The target is stress response kinase A from the PVC group of bacteria, or possibly one domain of it.

Target sequence: MKGAGEDQTGLRADFSSLLPDAVLDAVERATGQRCSGVIRALPSYINRVYTVGMENGERVVAKFYRPGRWGRAAILDEHAFVRACADEEIPVIAPLPLAQGGTLGDADGIAFALFTQRGGRPVEPADPGNALWGRLGALLARIHRVGERAPAPARLTLHPLTATTSDLDYLLDHAFLEPREAARLEAFGGDLLDAVAPLFDGVETIRLHGDCQHTNVLERPDSGLFLIDFDDMMNGPPVQDVWMLLPGRAVSARAELEQIIEGYESFRAFDRASVRLIEPLRAMRMTYYLAWCARQAHDASFLQNHPEWGTRAFWARELAELEEQLAVIRETGDHCGAL

Its binding site runs from hydrophobic strand residues, across loops of mixed charge, to a helical pocket bordered by arginines and glutamates. The starting design is a 94-residue minibinder with three helices.

Starting sequence: MDIEEVMEELNEIMMEINKAFEELRDKRRNKDDDGDDDDELDDEIEELFEKAEELYEKAKRILREYFDDDDGDYYYVFSYFFKPFDYYYWRFPR

No experiment stands behind the structures or binding outcomes here; all are predictions. Each step changes the running best, initially the starting design. Residues belong to the binder unless marked as the target's.

Problem 1. Does D68G leave predicted binding intact?

Solution. Yes, essentially untouched, so the running best stays. Neither aspartate nor glycine at this loop position contacts the target steadily. Nearby, D69 loses a backbone hydrogen bond to target G120 and D70 a salt bridge to target R220, at no evident cost.

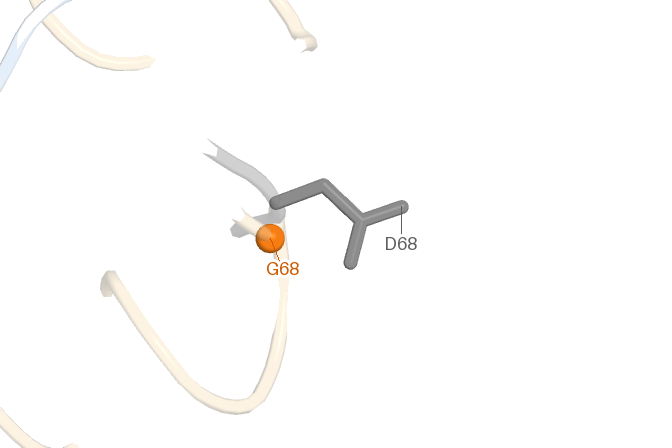
D68G, with no target residue near enough to draw; close-ups show old side chains gray, new ones orange and target residues blue. Here and below, any dashes link polar atoms that lie close in one sampled model; the text counts only contacts that most of the models share.

Problem 2. Is E22Q with D71N predicted to strengthen or weaken binding?

Solution. Neither; predicted binding stays about the same, and the pair is dropped. In helix 1, Q22 gives up a salt bridge to target R317, suggesting that bridge is dispensable. Loop residue 71 only grazes the target either way.

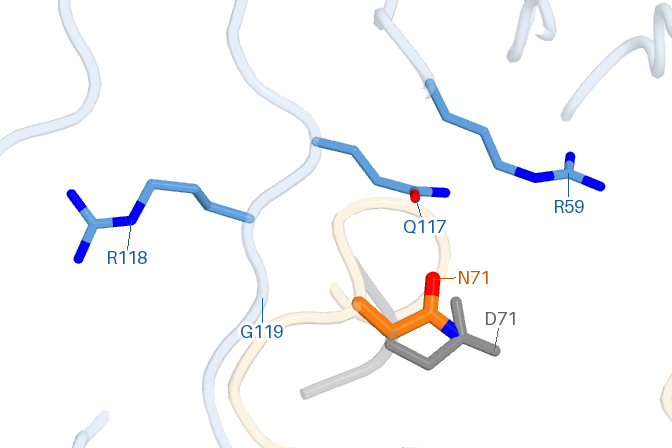
D71N beside target R59, Q117, R118 and G119.

Problem 3. What is the verdict on W90M: tighter, looser or the same?

Solution. Looser, by prediction, so W90 stays. This helix 3 tryptophan nestles among target W243, M244, R282, R285 and M286 and hydrogen-bonds to target Q213. Methionine keeps a backbone hydrogen bond to target R282 but packs against only W243 and R285 there. The pocket probably prefers the broad ring and its hydrogen-bond donor.

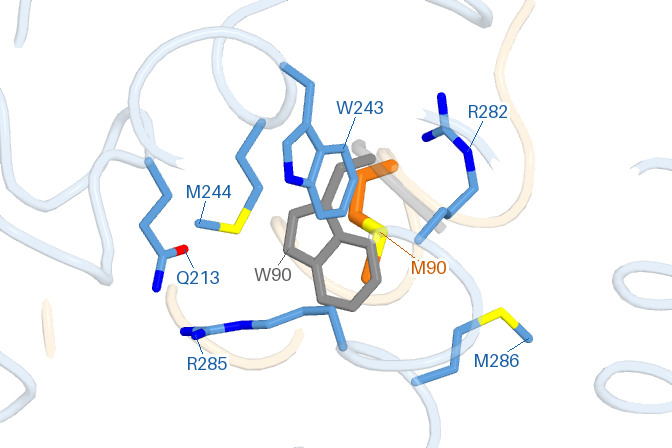
W90M among target Q213, W243, M244, R282, R285 and M286.

Problem 4. Should F78Y with F92Y bind worse than the running best?

Solution. No, it is expected to bind about as well, and neither change is kept. Either ring at position 78 in helix 3 rests on target P122 and T215. The hydroxyl-bearing loop residue Y92 adds a hydrogen bond to target E321, but contacts elsewhere come and go, with no net benefit.

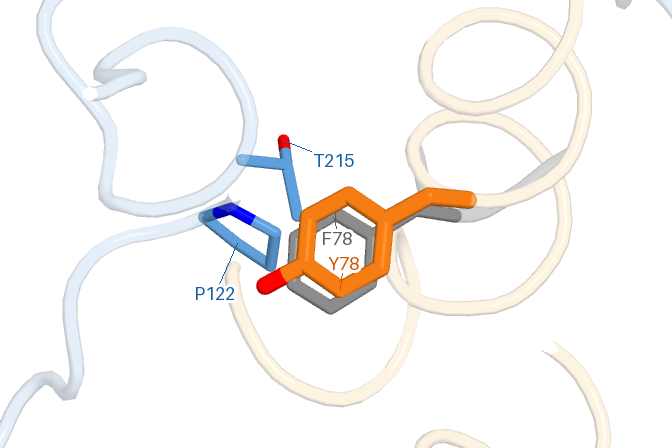
F78Y beside target P122 and T215.

Problem 5. Does R64D with S79N weaken or strengthen the binder's grip?

Solution. It strengthens the modelled grip and becomes the running best. In helix 2, R64 pairs with target E124 but crowds the equally positive target R121; D64 forms a salt bridge with that arginine instead. In helix 3, N79 hydrogen-bonds to target N216, which serine only brushes. Both changes plausibly help, but their shares cannot be separated.

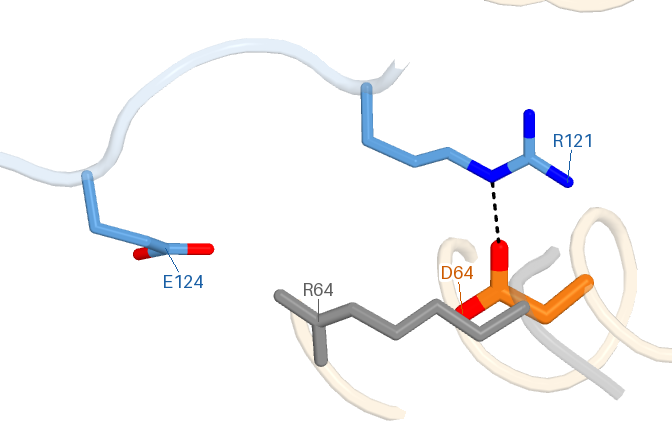
R64D beside target R121 and E124.

Problem 6. Does M14N leave predicted binding intact?

Solution. Yes, virtually unaltered, and M14 stays. This helix 1 methionine has no lasting contact, and asparagine just reaches target N305, probably too lightly to matter.

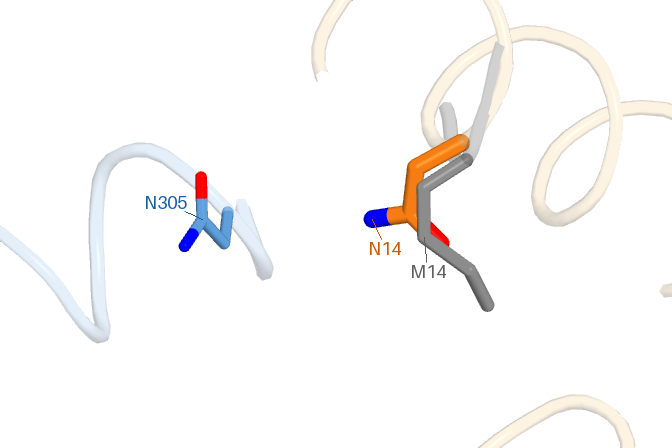
M14N near target N305.

Problem 7. Is E22S predicted to strengthen or weaken binding?

Solution. Neither; the prediction holds level, and E22 remains. Here the helix 1 glutamate lies near target E308, another acid. Serine removes that pairing and skims target E308 and R317, so any repulsion seems minor.

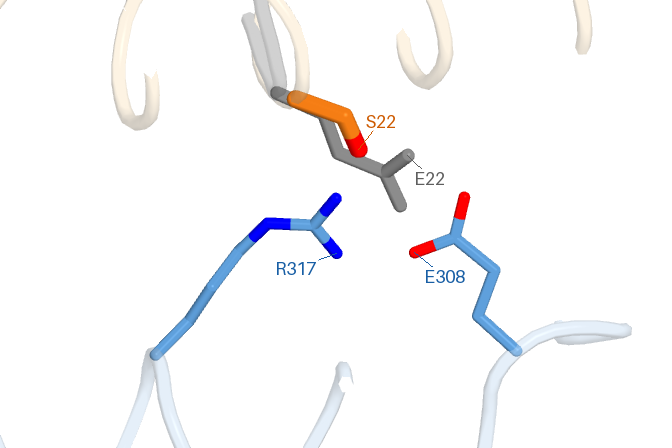
E22S near target E308 and R317.

Problem 8. Is binding tighter, looser or the same with N18Q and G72I?

Solution. About the same, as computed, so the pair is set aside. In helix 1, Q18 turns a glancing contact into a hydrogen bond to the backbone of target N305. Where the loop glycine makes little contact, I72 lies against target V61, Q117, R118, G119 and I228. Meanwhile, hydrogen bonds to target R121 and T51 disappear, perhaps offsetting the added packing.

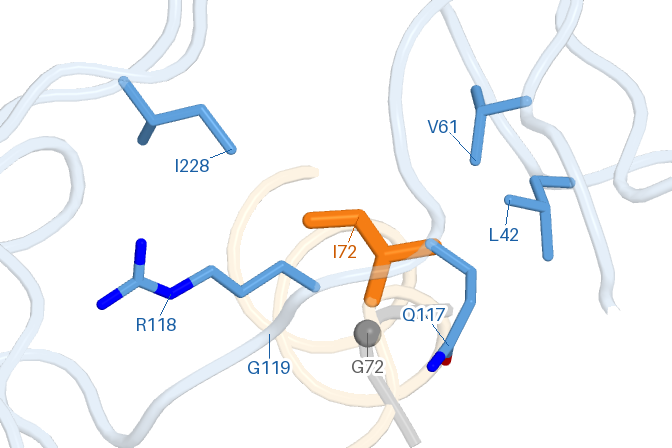
G72I among target L42, V61, Q117, R118, G119 and I228.

Problem 9. Should a variant with E22Y, R29S, Y75K and R91G bind worse than the running best?

Solution. No, predicted binding is similar, and the running best stands. Y22 settles against target E308 and R317. In helix 3, K75 preserves tyrosine's packing against target L218 and I228 and adds a hydrogen bond to the backbone of target R118. Removing the arginines costs their salt bridges to target E321, plus R91's contacts with target E318 and M286. Gains and losses may cancel.

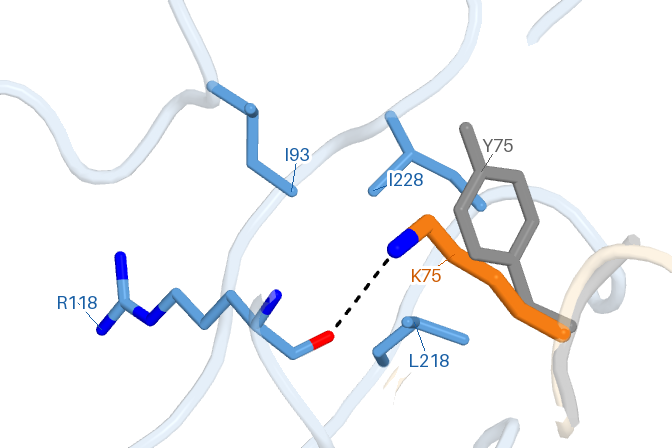
Y75K among target I93, R118, L218 and I228.

Problem 10. Do N18Q, D32I, D68G and Y75K together weaken or strengthen the grip?

Solution. They strengthen the predicted grip, and all four carry forward. In helix 1, I32 leans on target E324, where aspartate has no stable contact and might be repelled. K75 again combines packing with a hydrogen bond to the target R118 backbone. G68 retains a backbone bond to target R121, and Q18 merely brushes target N305. Only D32I has not appeared in a neutral step, but the backgrounds differ, so it cannot take sole credit.

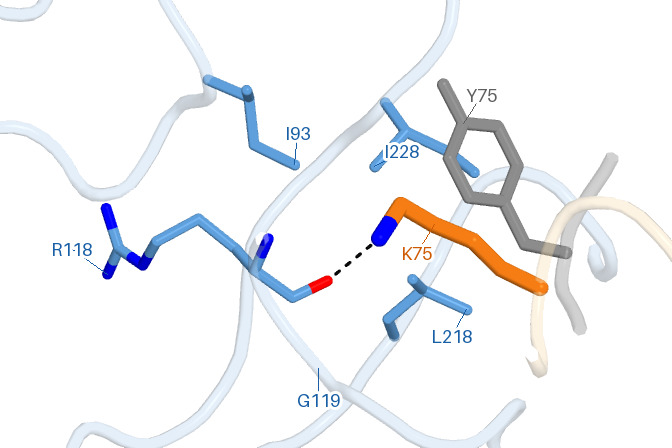
Y75K among target I93, R118, G119, L218 and I228.

Problem 11. Do M7Q, E57R, D71K and Y74H leave predicted binding intact?

Solution. Yes, essentially unchanged, and none is adopted. In helix 2, R57 replaces a like-charge pairing with a salt bridge to target E124 and bonds to the backbone of target P125. However, Q7 loses touch with target P43, K71 forfeits the salt bridge to target R121, and H74 loses tyrosine's packing against target R121 and P122. These losses may mask a gain at position 57.

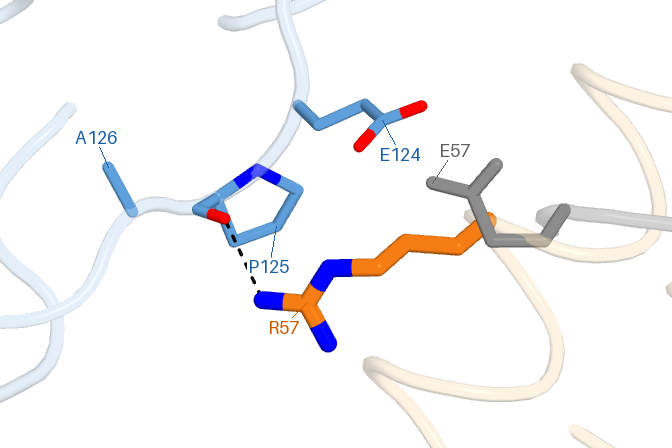
E57R beside target E124, P125 and A126.

Problem 12. Is R25Y with Y76Q predicted to strengthen or weaken binding?

Solution. It is predicted to weaken it, and both changes are discarded. In helix 1, Y25 still lies against target R317 and E321 but lacks arginine's salt bridges to target E318 and E321. In helix 3, Q76 bonds to the backbone of target P43 but, on the target's hydrophobic patch of L42, V49 and V61, no longer covers the last. Lost charge pairing, poorer packing or both could be responsible.

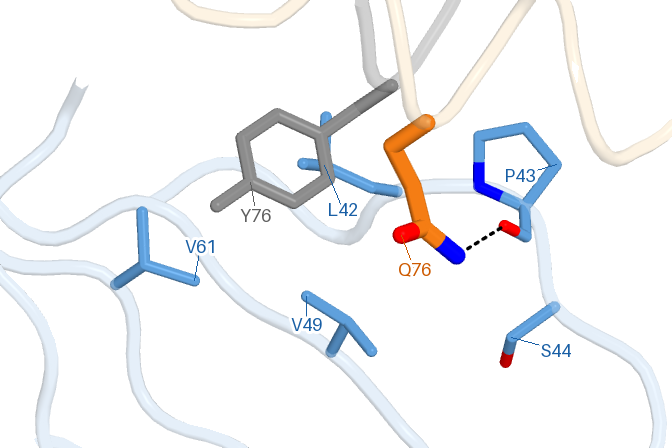
Y76Q beside target L42, P43, S44, V49 and V61.

Problem 13. What is the verdict on E57K: tighter, looser or the same?

Solution. Tighter, by prediction, making this the running best. Lysine still rests against target E124, but two negative charges no longer meet, and neighboring Y56 gains a hydrogen bond to the backbone of target V123. K57 forms no salt bridge, so relief of repulsion is a likely explanation, consistent with a masked gain in step 11.

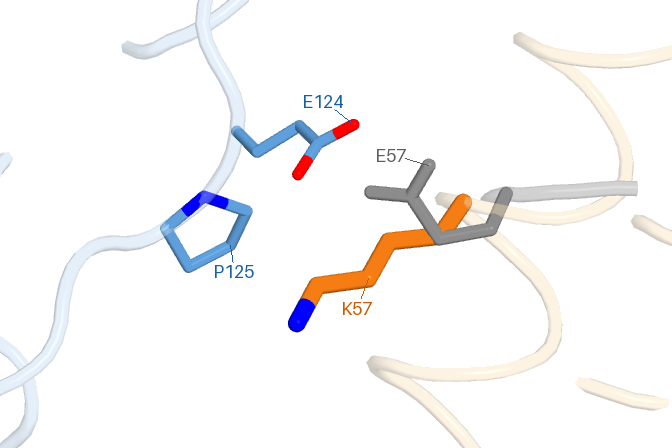
E57K beside target E124 and P125.

Problem 14. Should a variant with D71Q, Y76P, D86I and R91M bind worse than the running best?

Solution. Yes, it is predicted to bind far worse and is rejected. Q71 loses the salt bridge to target R121. P76 retains only target L42 as a partner and may distort helix 3. Further along that helix, I86 loses aspartate's hydrogen bonds to target H214 and T215, and M91 trades salt bridges with target E318 and E321 for packing around target W243. The binder also shifts on the target, and no single change can be blamed.

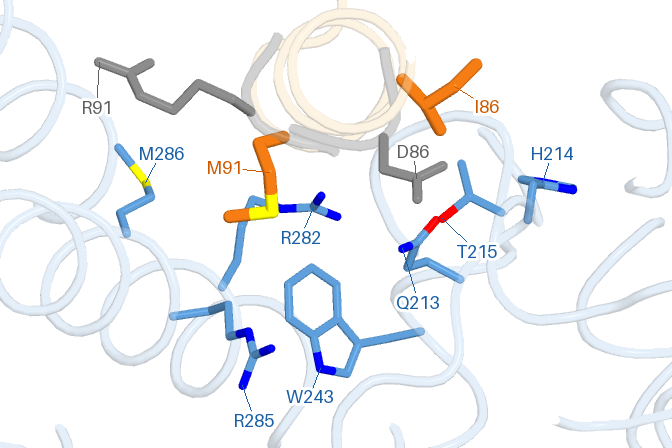
R91M and D86I among target Q213, H214, T215, W243, R282, R285 and M286.

The overall best comes from step 13 and carries N18Q, D32I, E57K, R64D, D68G, Y75K and S79N. It is predicted to bind far better than the start, with a confidently modelled interface.

Final sequence: MDIEEVMEELNEIMMEIQKAFEELRDKRRNKIDDGDDDDELDDEIEELFEKAEELYKKAKRILDEYFGDDDGDYKYVFNYFFKPFDYYYWRFPR

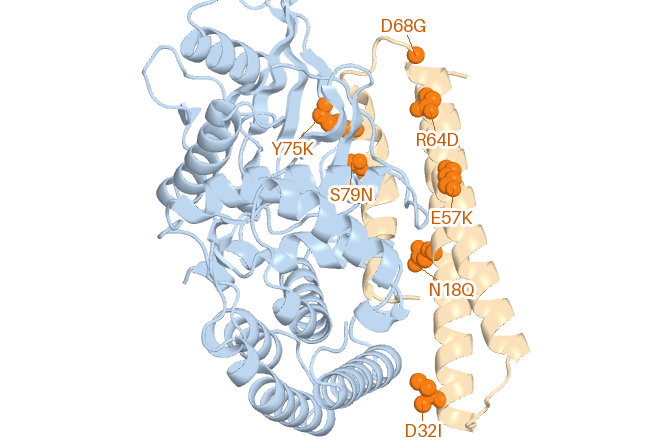
The final complex, with the target pale blue, the binder pale orange and side chains that differ from the start as orange spheres.

The predictions favor an interface carried by helix 3. Tryptophan at 90 fills the pocket around target W243, and methionine is a poorer substitute. Combined changes give less direct support to an aromatic ring at 76, a hydrogen-bonding aspartate at 86, and lysine at 75 and asparagine at 79 reaching the target's backbone.

Around this core, the predictions favor matched charges: lysine at 57 beside target E124 and, less certainly, acids at 64 and 71 facing target R121, arginine at 25 facing target E318 and E321, and a nonpolar residue at 32 against target E324. They argue against like charges beside target R121 and E124, shrinking the tryptophan anchor, and combining a proline in helix 3 with the loss of its polar contacts.